Mutating a minibinder against a bacterial ubiquitin-like protein

The target is a ubiquitin-like domain-containing protein from an Anaerolineae bacterium.

Target sequence: MVKVTIELVGTARIRAKRKEVSLAVEEDATWRDVVAALAQEVPALIGQSIAEDKHDLISPHQFNFGGCFIAKLDEKAQLKEGDRISLLEGTC

Starting binder sequence: SQKRRAWRALMLSSLILTIIMDDPDESKRVARIKKKALALHMELMAAVRKGDARAVKRIARKYIKVARKHKQSKRLDRLLRELKKLL

A model of the two together, with the target as the first chain:
């Protein structure tokens, strides 16, 4: 398990009433696993930024990691302890 | 592309909105700016989802006007300039 931070930007931040969320995920987690962990930690985002199935994001919400928007949630996230990810609306 | 510009405008709007909503100032003036900015951001998001490029430009221009009423900072000013460039 590695601990990562999700920075909430825009409407997700307003809905969750917090700037960031600490998550623990498996070292081999996909981005879909990150969505599920976020849904568990912040249920308020379900129906707003996170799909009801808890394994997808609702358009136009996307993860940004290292300046790159994550297009495919089934890909391995390749996260390390202390990594920071943003959840925001839109793209670069 | 027109779609890419719309989605980039939405991203810039979400960053600007975050700065505005994070302001701890509880005055009526700032509260009014927050309310208007949030409402326009929601309209912008809907227009982007629909692919309505004319609405995106119209709403983004209104959003910039409202956001410029907020106390300016270097970061906010830069983001507003970047947003305007897309229109």
């Amino acid at each position: 398990m590695v601990k990562v931070t999700i920075e909430l930007v825009g409407t997700a931040r307003i809905r969750a009433k917090r700037k960031e969320v600490s998550l623990a995920v498996e070292e081999d987690a996909t981005w879909r696993d990150v969505v599920a962990a976020l849904a568990q930690e912040v249920p308020a985002l379900i129906g707003q930024s996170i799909a009801e199935d808890k394994h997808d994001l609702i358009s136009p919400h996307q993860f940004n990691f290292g300046g790159c928007f994550i297009a495919k949630l089934d890909e391995k996230a390749q996260l390390k302890e202390g990594d920071r990810i943003s959840l925001l609306e839109g793209t670069c | 592309s027109q779609k890419r510009r719309a989605w980039r405008a939405l991203m810039l709007s979400s960053l600007i909105l975050t700065i505005i909503m994070d302001d701890p100032d509880e005055s009526k003036r700032v509260a009014r700016i927050k309310k208007k900015a949030l409402a326009l951001h929601m309209e912008l998001m809907a227009a982007v989802r629909k692919g309505d490029a004319r609405a995106v430009k119209r709403i983004a221009r209104k959003y910039i006007k409202v956001a410029r009423k907020h106390k300016q900072s270097k970061r906010l000013d830069r983001l507003l300039r970047e947003l305007k460039k897309l229109l």

Nothing was measured in a laboratory: all structures and all changes in binding are computed predictions.

The first trial, W7Q/V30T/D77N, left computed binding about level with the starting design, which remained the incumbent. In the binder's first helix, W7 had rested against the target's loop residues P60 and G90 and made a backbone-to-backbone hydrogen bond with T91. Glutamine gave up P60 but lay against G90 and T91 and kept that bond, suggesting that the large ring was dispensable. Binder positions 30 and 77, in the second and fourth helices, had no lasting contact with the target before or after.

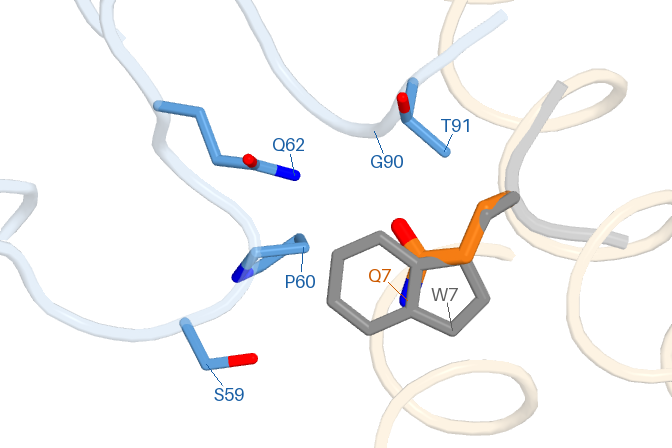
W7Q beside target P60, G90 and T91, with the old side chain in gray, the new one in orange and target residues in blue. Dashes in these pictures mark polar contacts in a single prediction; the description keeps to bonds found in a majority of the models.

With W7M/L12Y/K28P, computed binding went up. Methionine, flexible and nonpolar, preserved tryptophan's contacts with target P60 and G90 as well as the backbone bond to T91. Binder positions 12 and 28, in the first and second helices, stayed out of steady contact. The contacts therefore did not explain the gain, and all three mutations were carried forward together in the new incumbent.

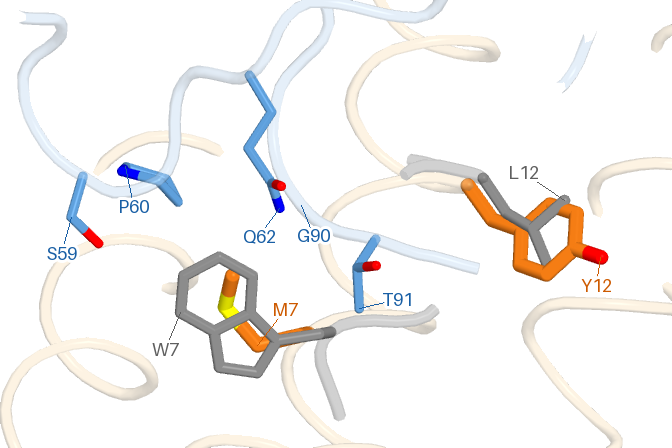
W7M and L12Y, with target P60, G90 and T91.

M11P/D22N sent computed binding down sharply. From the first helix, binder M11 had lain against target F69, G90, T91 and C92, and proline no longer reached C92. Farther along, the salt bridge from binder D22 to target R13 became a hydrogen bond from neutral asparagine. Binder L10 and S14 picked up contacts, but M7 lost target P60 and G90, and R4 lost its hydrogen bond to the target's C92 backbone. Proline lacks the amide hydrogen a helix needs, so distortion may have compounded the loss of the charge pair.

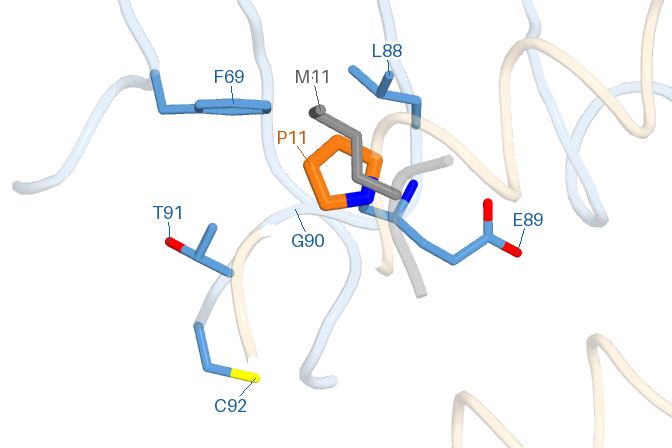
M11P near target F69, G90, T91 and C92.

Computed binding also fell far below the incumbent with L10S/M11R/T18S. Binder L10 had covered target P60, while T18 had leaned on R13 and hydrogen-bonded to the G10 backbone. The variant could not be placed reliably on the target, so its contacts were unknown. Plausibly, the serines offered too little nonpolar surface, or arginine brought an unwelcome charge to methionine's site.

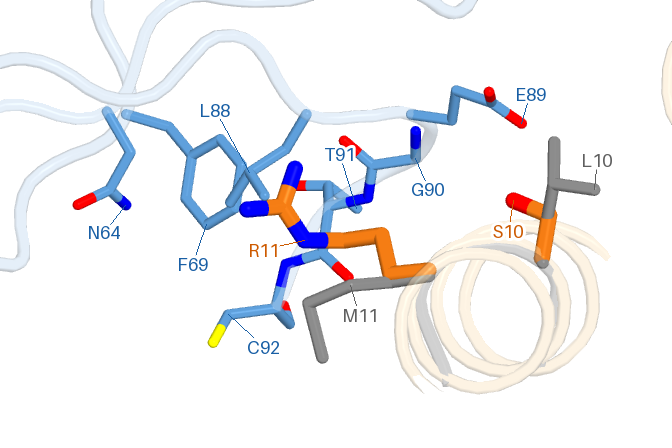
M11R and L10S overlaid on the earlier design's pose, near target F69 and L88 through C92.

The next trial, M7A/L10Y/M45L, produced a large drop in computed binding. Alanine at binder position 7 only grazed target G90 and T91, losing P60 and the backbone bond. Y10 kept target P60 and both touched and hydrogen-bonded to E89, to which binder S14 also gained a hydrogen bond. In the second helix, L45 retained methionine's contact with target P60 but not with E89. The added bonds did not rescue the variant, perhaps because alanine was too short to support the target's tail.

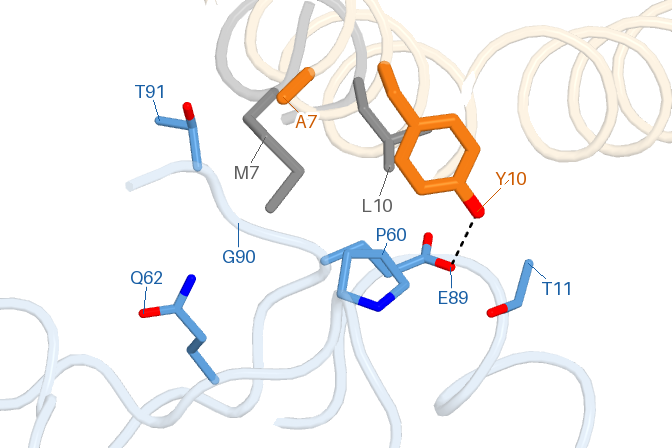
L10Y and M7A, with target P60, E89, G90 and T91.

L10I/D22S/L38Q took computed binding steeply down and yielded no trustworthy model of the complex. Isoleucine branches closer to the backbone than leucine and may have fitted target P60 differently, while serine could not replace the charge facing target R13. Binder L38, in the second helix, had only brushed target I14, though a polar glutamine there might have disturbed the binder's own packing.

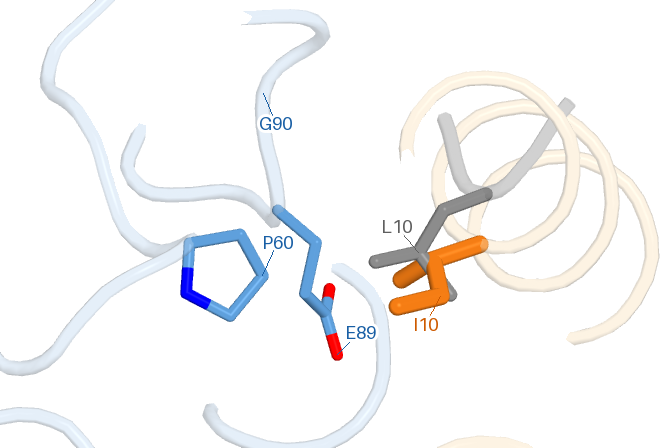
L10I beside target P60, E89 and G90.

For R8Y/L38G, computed binding was again much lower. Binder R8 had rested on C92, the target's last residue, and tyrosine exchanged its flexible, charged chain for a rigid ring. Glycine removed the side chain near target I14 and tends to destabilize helices. Either could have mattered, but the predicted arrangement was too uncertain to show new contacts.

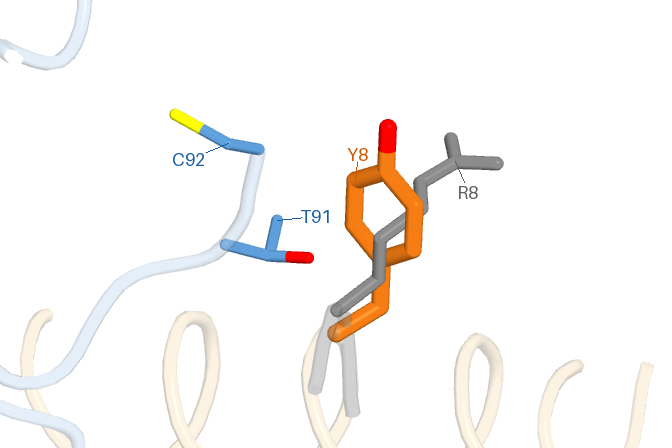
R8Y next to target T91 and C92.

Computed binding went down with T18N/R49K/L86F. Binder N18 kept threonine's contacts with target G10 and R13 and added V9. In the second helix, R49 had hydrogen-bonded to the target's S59 backbone, whereas lysine simply lay against P60. Position 86, in the fourth helix, had no steady target contact either way. Binder L10 and M11 gained contacts with target E89, while M11 lost F69 and R4 lost its bond to C92. These mixed changes pointed to no single cause.

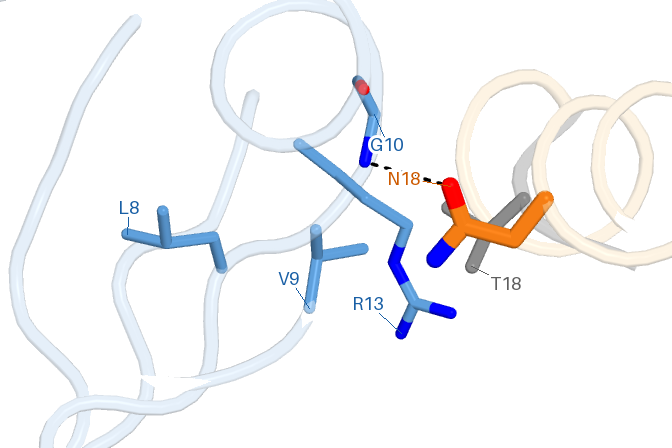
T18N among target V9, G10 and R13.

L10N/M11L/R49F made little difference to computed binding, and the incumbent stayed. Binder N10 traded the contact with target P60 for a hydrogen bond to the E89 backbone. L11 settled against target L88, E89 and G90, making its own backbone bond to E89, while F49 lost the bond to S59 and found no lasting partner. The new hold on the target's L88–E89 strand may have offset the losses.

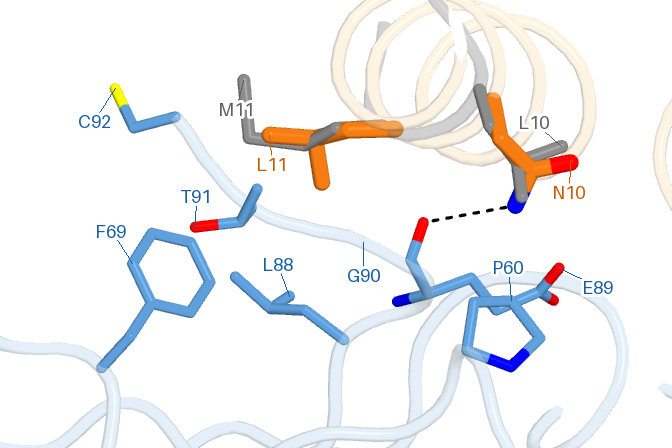
M11L and L10N, with target P60 and L88 through C92.

M11F/M21S raised computed binding, and both mutations joined the incumbent. Binder F11 lay against target G90, T91 and C92 without methionine's contact to F69. A flat ring may suit this tail, where glycine leaves the backbone exposed. S21, in the first helix, still touched target I14 despite its smaller size, and binder L38 now made fuller contact with I14. The bond from binder R4 to target C92 disappeared, so it was apparently not essential. Neither mutation could be credited alone.

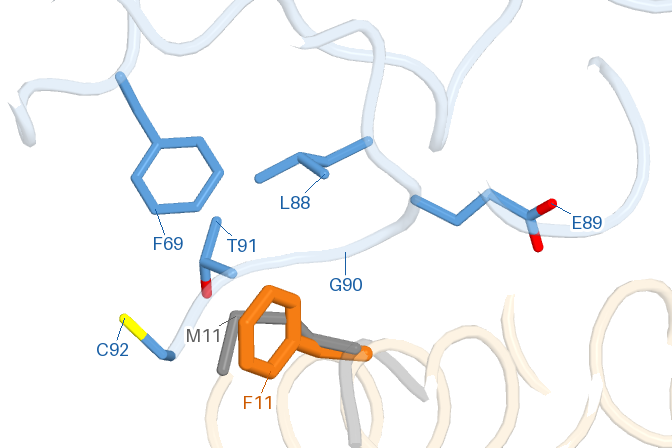
M11F near target F69, G90, T91 and C92.

After M42T/R49W, computed binding was essentially unchanged, and neither mutation was kept. In the binder's second helix, shortening M42 to threonine removed its contact with target T11. W49 rested on target S59 in place of arginine's hydrogen bond, and binder M45 lost target E89. These contacts seemed to be secondary, or else the new ring made up for them.

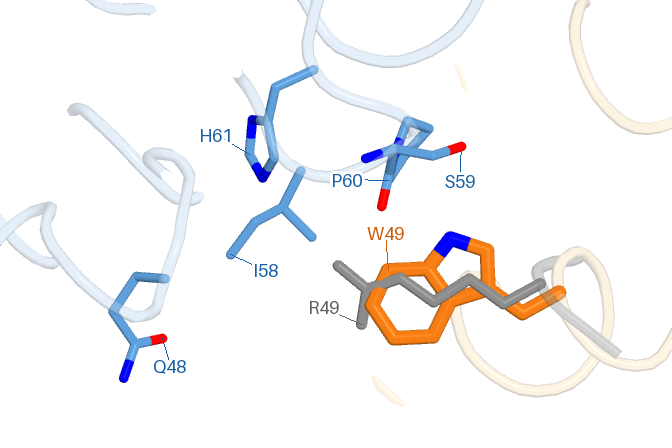
R49W beside target I58, S59 and P60.

M7H/L17A/S21N lowered computed binding. Binder H7 kept target G90 and the backbone bond to T91 but lost P60, as glutamine had earlier without an overall penalty. L17, in the first helix, had covered target G10 and I14, whereas alanine scarcely reached I14. N21 still touched target I14, and binder R49 gained P60. Thinner nonpolar cover at position 17 was a plausible, though unisolated, cause.

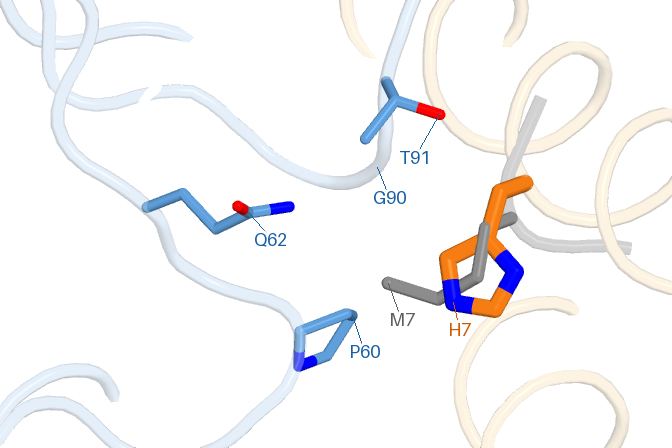
M7H with target P60, G90 and T91.

A steep fall in computed binding followed L10M/S14L/T18M, with no dependable placement of the binder. In the first helix, L10 had met target P60, and the small S14 had sat against target E89. Leucine at 14 may have crowded that acidic residue, and methionine at 18 had no hydroxyl to offer the target's G10 backbone.

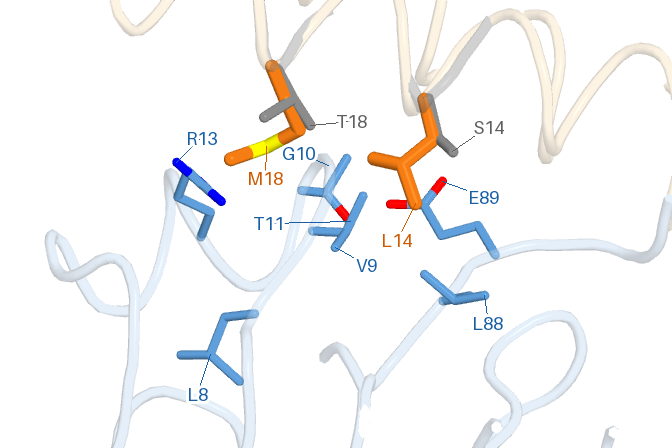
T18M and S14L laid onto the earlier design's pose, with target G10, R13 and E89.

With R8I/F11P/L17V, computed binding dropped heavily, and the model of the complex was again unreliable. The mutations replaced the binder side chains lying on target C92, on G90 through C92, and on G10 and I14, respectively. Proline and the beta-branched isoleucine and valine are all less comfortable in a helix than the residues they replaced, so the first helix may have suffered.

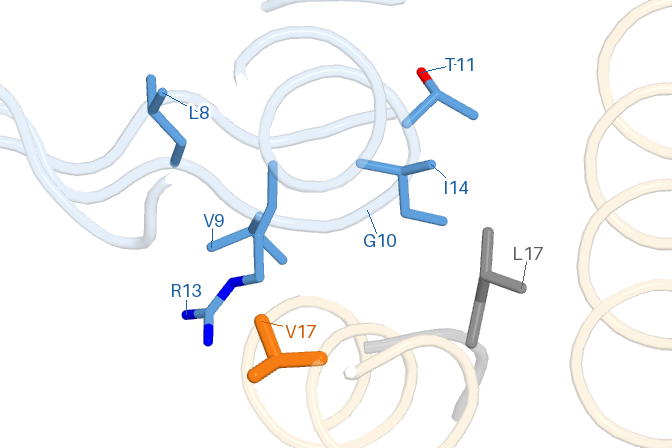
L17V superimposed on the earlier design's pose, near target G10 and I14.

R8Y/T18L/D22W brought computed binding far down and left the binder's position unresolved. Alongside the tyrosine near target C92, it put nonpolar bulk where binder T18 had bonded to the target's G10 backbone and D22 had paired with R13. Losing both polar partners was a likely cost.

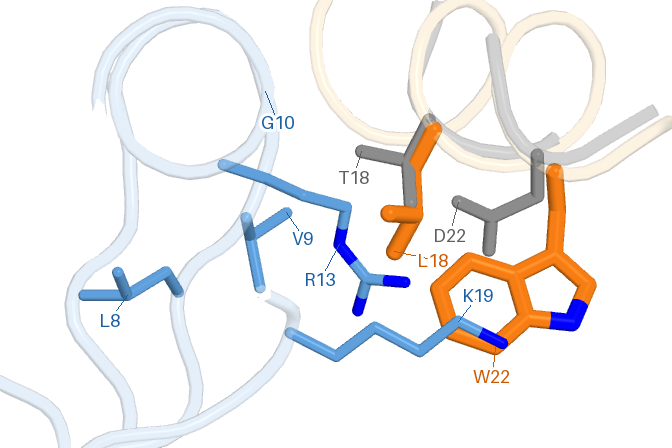
D22W and T18L placed on the earlier design's pose, with target G10, R13 and K19.

Under T18Q/L38I, computed binding declined. Binder Q18 still lay against target R13 but lost the hydrogen bond to G10, perhaps being too long for it. I38 kept the contact with target I14, while binder S21 lost it. New contacts from binder M45 to target H61 and from R49 to the target's Q48 backbone did not compensate.

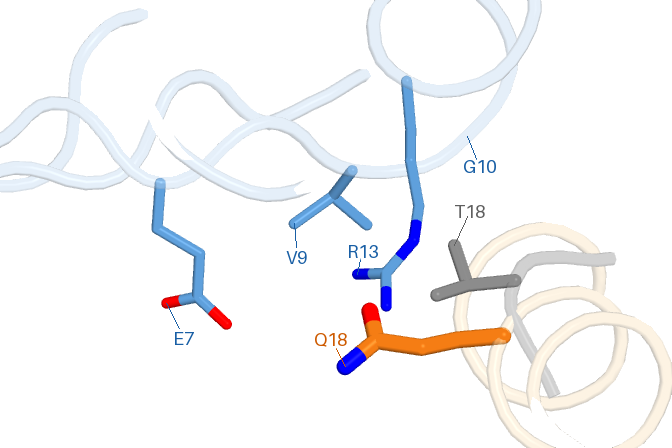
T18Q beside target V9, G10 and R13.

The best design overall was thus the incumbent from the tenth trial, carrying W7M/M11F/L12Y/M21S/K28P. Its computed binding was far above that of the start, and its interface was predicted with confidence.

Final binder sequence: SQKRRAMRALFYSSLILTIISDDPDESPRVARIKKKALALHMELMAAVRKGDARAVKRIARKYIKVARKHKQSKRLDRLLRELKKLL

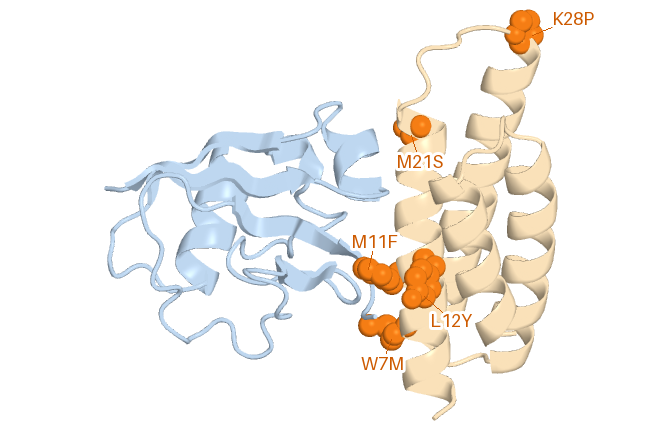
The whole final complex, with the target in pale blue, the binder in pale orange and the side chains that differ from the start as orange spheres.

Because mutations always came in groups, preferences at single positions remain inferences. The predictions favor a binder whose intact first helix spans two regions of the target. At the target's P60 and its G90–C92 tail, they favor methionine at binder position 7, arginine at 8, leucine at 10 and a nonpolar residue at 11, with phenylalanine in the best design. A small serine at 14 fits beside target E89. Asparagine at 10 was tolerated in company with leucine at 11.

At the target's G10, R13 and I14, the predictions favor leucine at binder position 17, threonine at 18 for the backbone hydrogen bond and aspartate at 22 for the salt bridge, with room for serine at 21. Every variant that replaced 17, 18 or 22 had lower computed binding. The second helix adds support, with binder L38 on target I14, H41 bonded to E89 and M45 on P60 and E89, while positions 42 and 49 appear more forgiving. The predictions argue against proline at binder position 11, alanine at 7 or 17, glycine or glutamine at 38, and giving up the polar partners of target G10 and R13.